Designing a minibinder against a Leptonema illini plasmid stabilization protein

Target, a plasmid stabilization system protein from Leptonema illini, or possibly one domain of it: MRKVTVDPAAIQDIAEASRFYNRERQGLGKIFREFVQTALRQVAKQPDLYAYIAKPYRGYFMDRYPFTVYYRETEDGIHILAVLHQRRHPDYWKERLKDNAE

Starting binder, 75 residues: SEAAIEAVLATLTPSQRDAVDLFPLEGAEIEESEEDGDRIVVIRYFLDPDDPGDTGVARIRFSPDGKTATLEIIQ

The two are predicted to dock like this:
Amino acid sequence: MRKVTVDPAAIQDIAEASRFYNRERQGLGKIFREFVQTALRQVAKQPDLYAYIAKPYRGYFMDRYPFTVYYRETEDGIHILAVLHQRRHPDYWKERLKDNAE
Amino acid sequence: SEAAIEAVLATLTPSQRDAVDLFPLEGAEIEESEEDGDRIVVIRYFLDPDDPGDTGVARIRFSPDGKTATLEIIQ
Repeated sequence: MRKVTVDPAAIQDIAEASRFYNRERQGLGKIFREFVQTALRQVAKQPDLYAYIAKPYRGYFMDRYPFTVYYRETEDGIHILAVLHQRRHPDYWKERLKDNAE
Repeated sequence: SEAAIEAVLATLTPSQRDAVDLFPLEGAEIEESEEDGDRIVVIRYFLDPDDPGDTGVARIRFSPDGKTATLEIIQ
């Protein structure tokens, strides 16, 4: 079974987006999180299906929400680095690469 | 909802709660344990509310200082 690990910063990304959608309409944040869970399952099922944004990182463009899931393959699964709004400047997620460059 | 879930939720910091909230807790089962000084929370949840046989497992490891959480999701 493929392991999905989620970077602490990506957890915060999802929580912040969820709080934004709840302020737009009560209950909408939960629906957003359900779409995120679907996206994570999709990426885990077919981790090599989606295009590289910057090797070794790929991007999954979420359905219904303008967010991209940034991830890479690992030895035992995938690692989710970020879940960010598509209008966010691309340099923002790249700053996280500095914290994870090994 | 089960009193055990509420008891665990009441002990979480806001950032720890953010990690747990990624998962649907309605009808879920939650277990607590400790490993190497880290608090471990395991959630058994429904992947699809319309299919009660479609379940998932999340194992969340909280750092001893409570500042970070690491998630492992098993389908």

The site comprised the target's N-terminal strand, Lys3 to Val6, and two helical stretches, Pro8 to Arg19 and Lys30 to Ala44. In the starting model, the binder's fourth strand paired with the target strand, while its second helix lay against target Ile11, Ile14 and Ala15. All structures and outcomes here were predicted computationally, and none was checked by experiment. Each mutant was compared with its parent, the best design up to that point.

1. Relative to the parent, Q75D made an equivalent binder in the prediction. The binder's terminal Gln75 had packed against target Arg41, whereas aspartate found no stable partner. Salt bridges appeared from binder Glu26 and Asp54 to target Lys30 and Arg41, respectively, while packing on target Ile11 and Met1 diminished. These changes may have cancelled out, and the parent was kept.

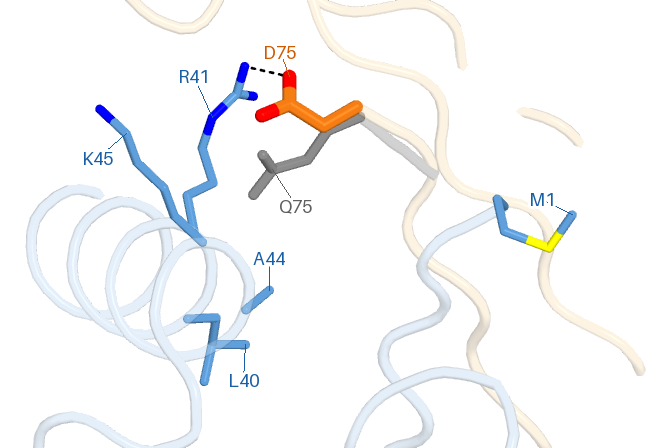
Q75D near target Met1, Arg41 and Ala44, with the old side chain gray, the new one orange and target residues blue. Here and below, any dashes link polar atoms that lie close in one sampled model; the text goes by what most predictions agree on, which may be fewer bonds.

2. For E26V, L71W and E72R together, the predicted result was a large loss of binding. No reliable pose emerged. In the parent, loop residue Glu26 only grazed target Lys30, but Leu71 packed on target Val6 and Ile11, and Glu72 formed a salt bridge with target Lys3. Tryptophan might have crowded the paired strands and arginine repelled the lysine, although neither was tested alone.

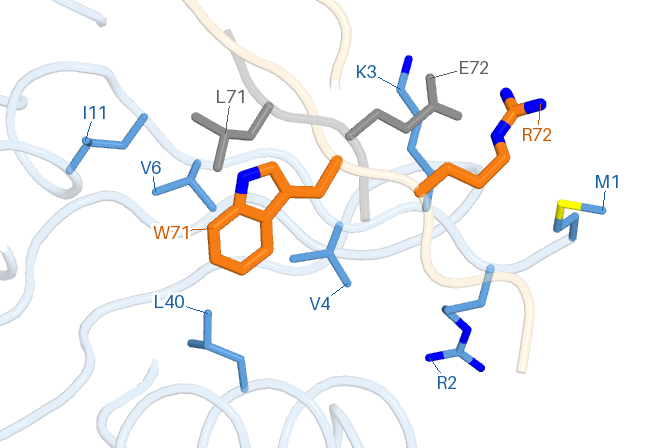
L71W and E72R beside target Lys3, Val4, Val6 and Ile11.

3. L47V gave no change in predicted affinity and was not retained. Leu47, in a binder loop, had rested on target Arg41, which the shorter valine scarcely reached. That packing therefore seemed to contribute little.

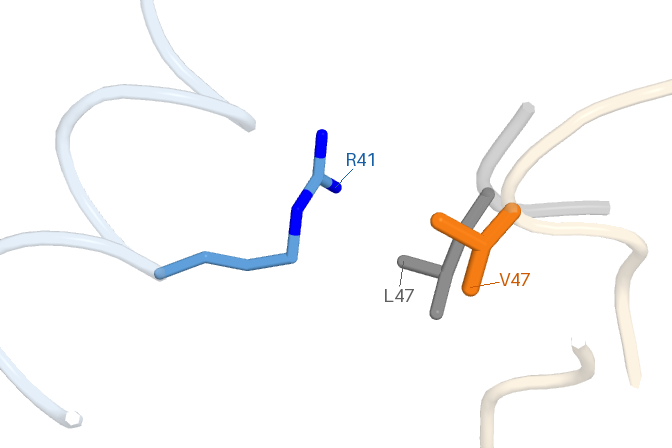
L47V and target Arg41.

4. The combination of L22W, Y45W and L47F seemed to hurt predicted binding. The binder adopted a different pose. Leu22, in the second helix, had packed on target Ile11 and Ile14; tryptophan spread across target Val6, Ile14, Arg33, Gln37 and Leu40. Binder Trp45 lost the tyrosine's glancing contact with target Gln37, and position 47 moved from target Arg41 to Arg33. The added bulk may have forced a less suitable docking arrangement, despite the wider reach of Trp22.

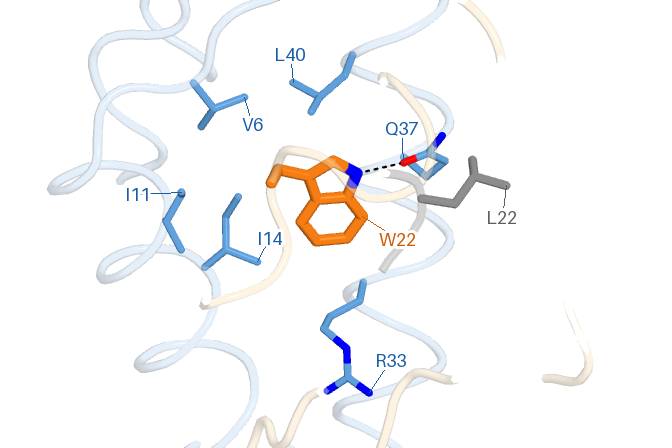
L22W among target Val6, Ile11, Ile14, Arg33, Gln37 and Leu40, with the old binder superimposed on the new pose.

5. In the modelled complex, A19S bound about as favorably as the parent. Ala19, in the second helix, had packed on target Ile11, which serine only brushed. Binder Leu22 also lost contact with Ile11, while binder Glu26 gained a salt bridge to target Lys30. A small polar residue was apparently tolerated here, but the parent stayed.

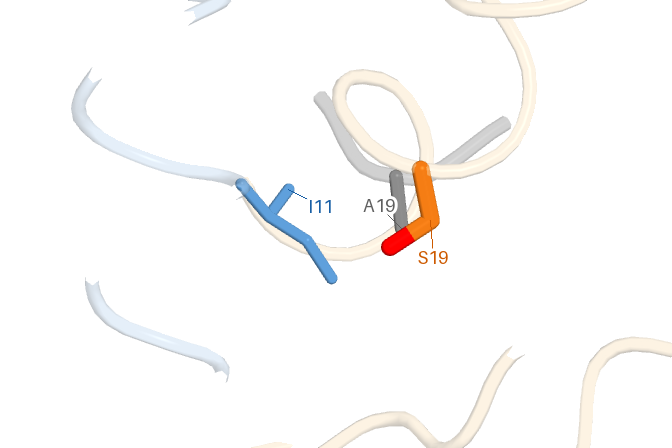
A19S next to target Ile11.

6. Compared with the parent, L47D, T68S and L71E together made a far poorer predicted binder. The model could not place it with confidence. Leu47 had packed on target Arg41, and Thr68 had barely reached target Pro8. The likeliest culprit was Glu71, which would put a charge where leucine had met the hydrophobic target Val6 and Ile11, but the three effects could not be separated.

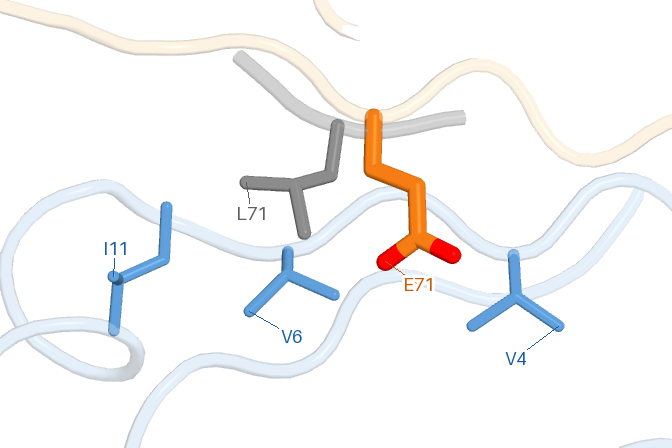
L71E near target Val4, Val6 and Ile11, with the mutant superimposed on the parent's pose.

7. With L71Y alone, the computed result was a loss of binding relative to the parent. The pose shifted: the backbone hydrogen bonding at position 71 moved from target Val6 to Val4, and tyrosine packed on both valines but no longer on Ile11. Binder Ala19 and Leu22 also left Ile11, the latter moving onto target Arg33, Val36 and Gln37, and the salt bridge from binder Asp18 to target Arg19 broke. The ring appeared too large for the original strand register. Taken with the tryptophan and glutamate mutants, this suggested a need for a moderately sized aliphatic side chain.

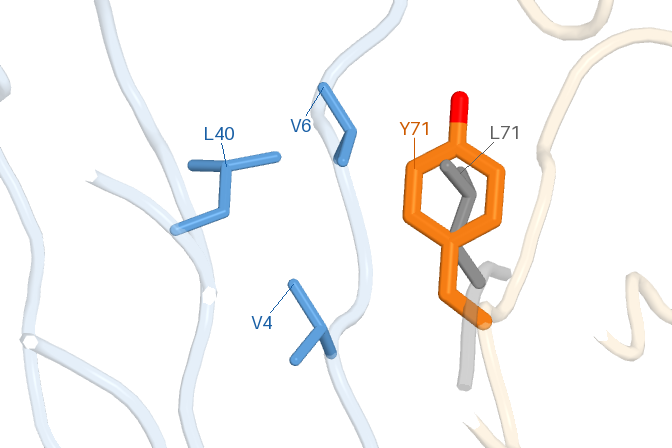
L71Y beside target Val4, Val6 and Leu40, with the old binder superimposed on the new pose.

8. D21S lowered the predicted affinity. Asp21, in the second helix, had made a backbone hydrogen bond with target Arg33, whereas serine hardly touched it. The salt bridge from binder Glu72 to target Lys3 also disappeared, along with some packing on target Ile11 and Met1. A negative charge near the arginine may have steadied the helix, though the contacts did not fully explain the more distant losses.

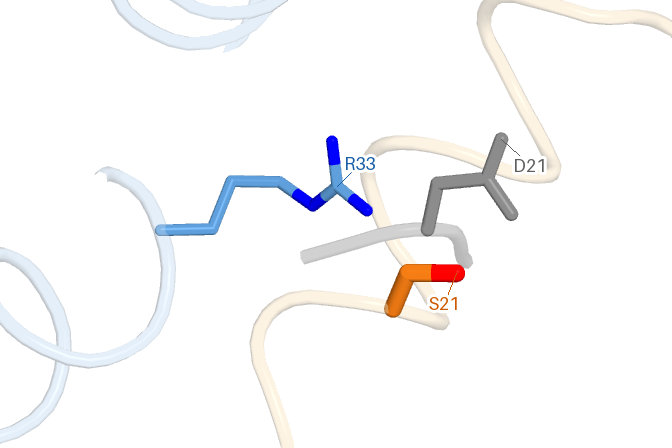
D21S and target Arg33.

9. T68V seemed to help binding greatly in the model, and this mutant became the parent. Thr68, in the loop preceding the fourth strand, had only skimmed target Pro8; valine packed on target Ile11. Exchanging a hydroxyl for a methyl group preserves the branched shape and plausibly suited this hydrophobic surface. Binder Gln75 lost its packing on target Arg41, and binder Asp54 formed a salt bridge to that arginine. The same bridge had brought no net gain in mutant 1, making the valine's packing the more persuasive explanation.

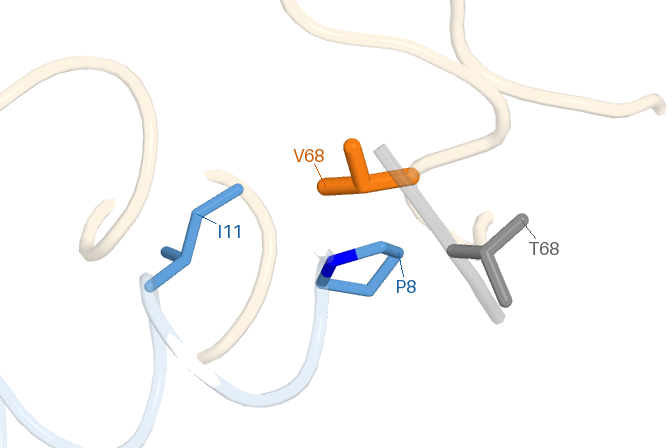
T68V beside target Pro8 and Ile11.

10. In the simulated complex, I73D bound about as well as the new parent, which was kept. Aspartate gave up the isoleucine's packing on target Val4 but preserved the backbone hydrogen bonding to it. Binder Glu72 and Ile74 gained packing on target Thr5 and Lys3, respectively, and binder Gln75 paired its backbone with target Arg2. The main chain seemed to matter more here than the side chain, perhaps helped by the extended pairing.

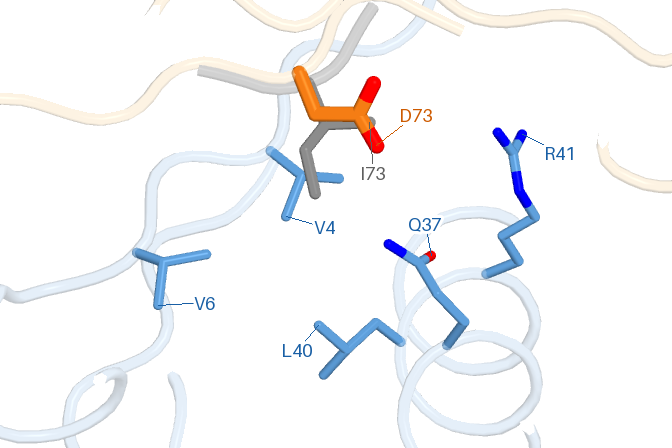
I73D with target Val4, Val6, Leu40 and Arg41.

11. Relative to the parent, A19I, Y45L and E72M made a much poorer binder by prediction. Binder Ile19 still packed on target Ile11, but Leu45 lost the tyrosine's light contact with target Gln37. Binder Met72 lay on target Lys3 and Thr5 without being able to replace the salt bridge. Elsewhere, packing was gained on target Arg33 and Gln37 and lost on Ala15 and Val4. Crowding at position 19 and the missing charge at 72 were both plausible causes, but neither was isolated.

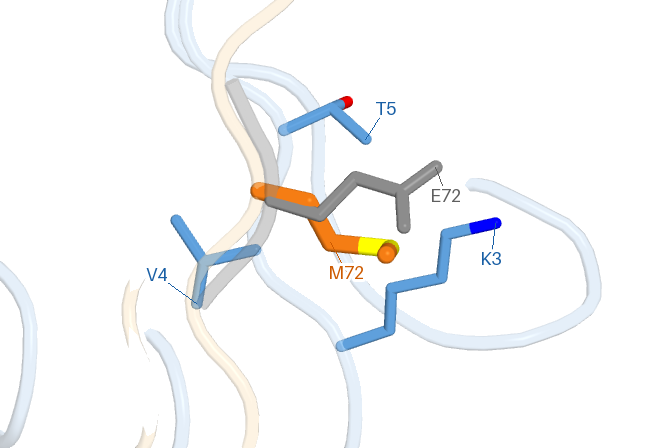
E72M alongside target Lys3, Val4 and Thr5.

12. For D51N, T55V and Q75Y together, the result was a predicted gain in binding, and all three were carried forward with Val68. Binder positions 51, in a loop, and 55, in the third strand, had no persistent target contact before or after. Gln75 had been just touching target Met1 and Arg2, whereas tyrosine packed on target Val4, Arg41 and Ala44, and binder Ile73 lost its packing on Val4. An aromatic ring suits such small hydrophobic residues and the flank of an arginine. It offered the most direct explanation, although indirect contributions from the other substitutions remained possible.

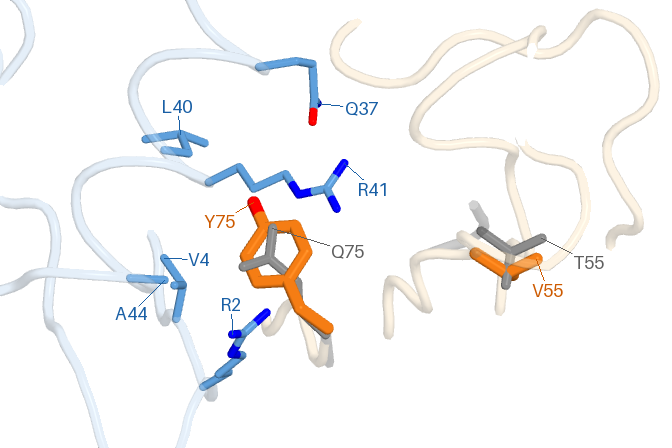
Q75Y and T55V, with target Val4, Arg41 and Ala44 among the residues shown.

13. L22S, E72M and I73N together produced a large drop in predicted affinity. There was no trustworthy pose to inspect. Serine removed the leucine that had packed on target Ile14, and methionine removed the charge paired with target Lys3. Since aspartate had been tolerated at binder position 73, which paired with target Val4, asparagine seemed the least likely cause.

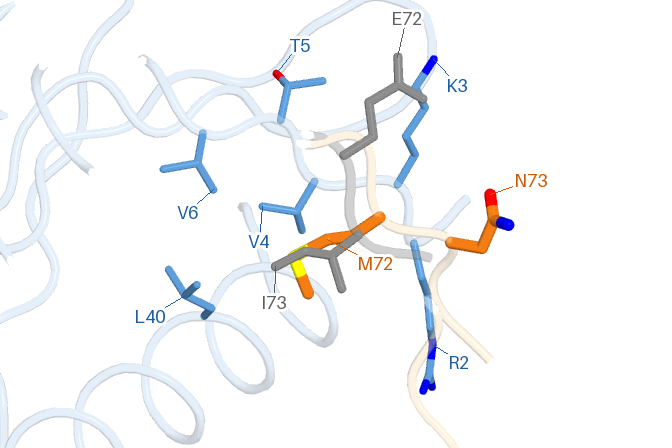
E72M and I73N along target Arg2 to Val6, with the mutant superimposed on the parent's pose.

14. Y45L on its own appeared to weaken computed binding. In this parent, Tyr45 on the second strand made a hydrogen bond to target Gln37. Leucine has no polar group to do so and held no contact with the target, while new packing of binder Ile74 on target Lys3 did not compensate. The tyrosine's reach and hydroxyl probably mattered, consistent with tryptophan also losing contact in mutant 4.

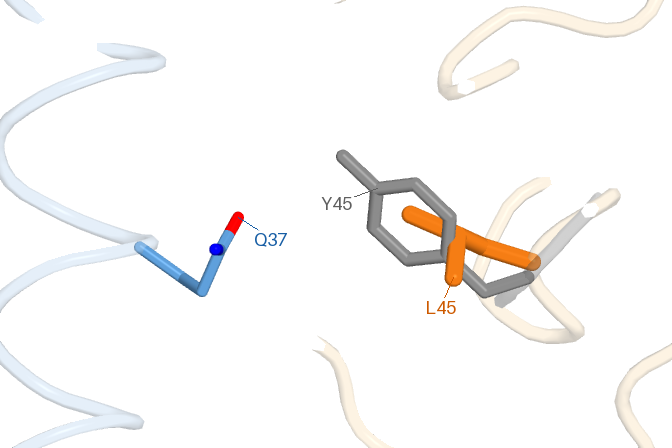
Y45L and target Gln37.

15. In the model, the mutant carrying D18E, V20L and L22V bound far less favorably than the parent. All three lay in the second helix. Glu18 kept the salt bridge to target Arg19 but lost the packing on Ala15, and position 20 stayed clear of the target. Val22 retained the backbone hydrogen bond with target Gln37 but no longer packed on Ile14. Binder Ala19 also left target Ile11, although Tyr75 picked up target Leu40. The helix seemed to have lost its hydrophobic seating, with no single substitution demonstrably responsible.

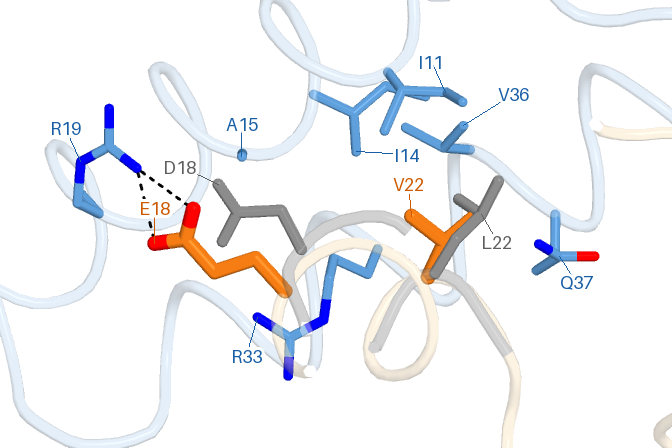
L22V and D18E facing target Ile11, Ile14, Ala15, Arg19 and Gln37.

16. Compared with the parent, I43V made an equivalent predicted binder and was not adopted. Neither side chain at this second-strand position engaged the target, so removing a methyl group presumably had little bearing on the interface.

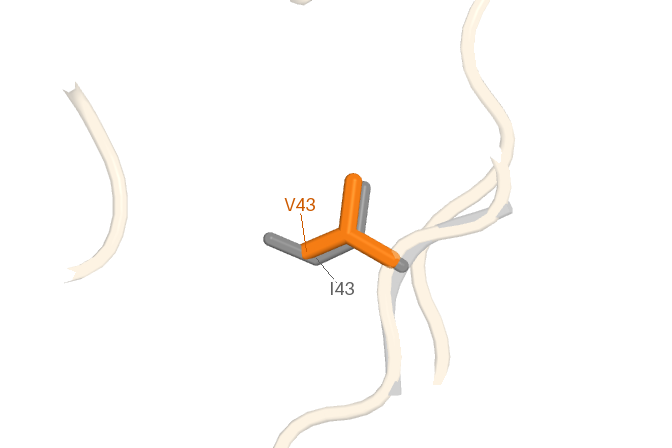
I43V, with no target residue close enough to be drawn.

The best design was mutant 12, which carried D51N, T55V, T68V and Q75Y. It was predicted to bind far better than the starting binder, with a confidently modelled interface.

Final binder: SEAAIEAVLATLTPSQRDAVDLFPLEGAEIEESEEDGDRIVVIRYFLDPDNPGDVGVARIRFSPDGKVATLEIIY

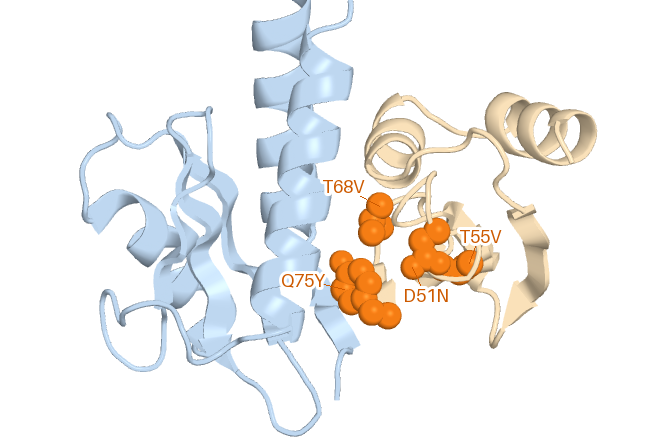
The final complex, with the target pale blue, the binder pale orange and side chains that differ from the start shown as orange spheres.

The predictions favored a binder that paired its strand with target Val4 and Val6 through positions 73 and 71, with leucine at 71 covering target Val6 and Ile11. Valine at binder position 68 gave the clearest gain, although its packing on Ile11 was not among the final model's main contacts. Small Ala19 against target Ile11 and Leu22 against target Ile14 seated the helix. Tyrosine was favored at 45, for its hydrogen bond to target Gln37, and probably at 75, across target Val4, Arg41 and Ala44. Acidic binder residues complemented the basic rim: Asp18 with target Arg19, Asp21 near Arg33, Asp54 with Arg41 and Glu72 with Lys3. Binder positions 43, 47 and 73 tolerated smaller side chains. The models argued against tyrosine at 71, serine at 21 and leucine at 45, and, less directly, against tryptophan or a charge at 71, resizing Leu22 or removing the negative charge at 72.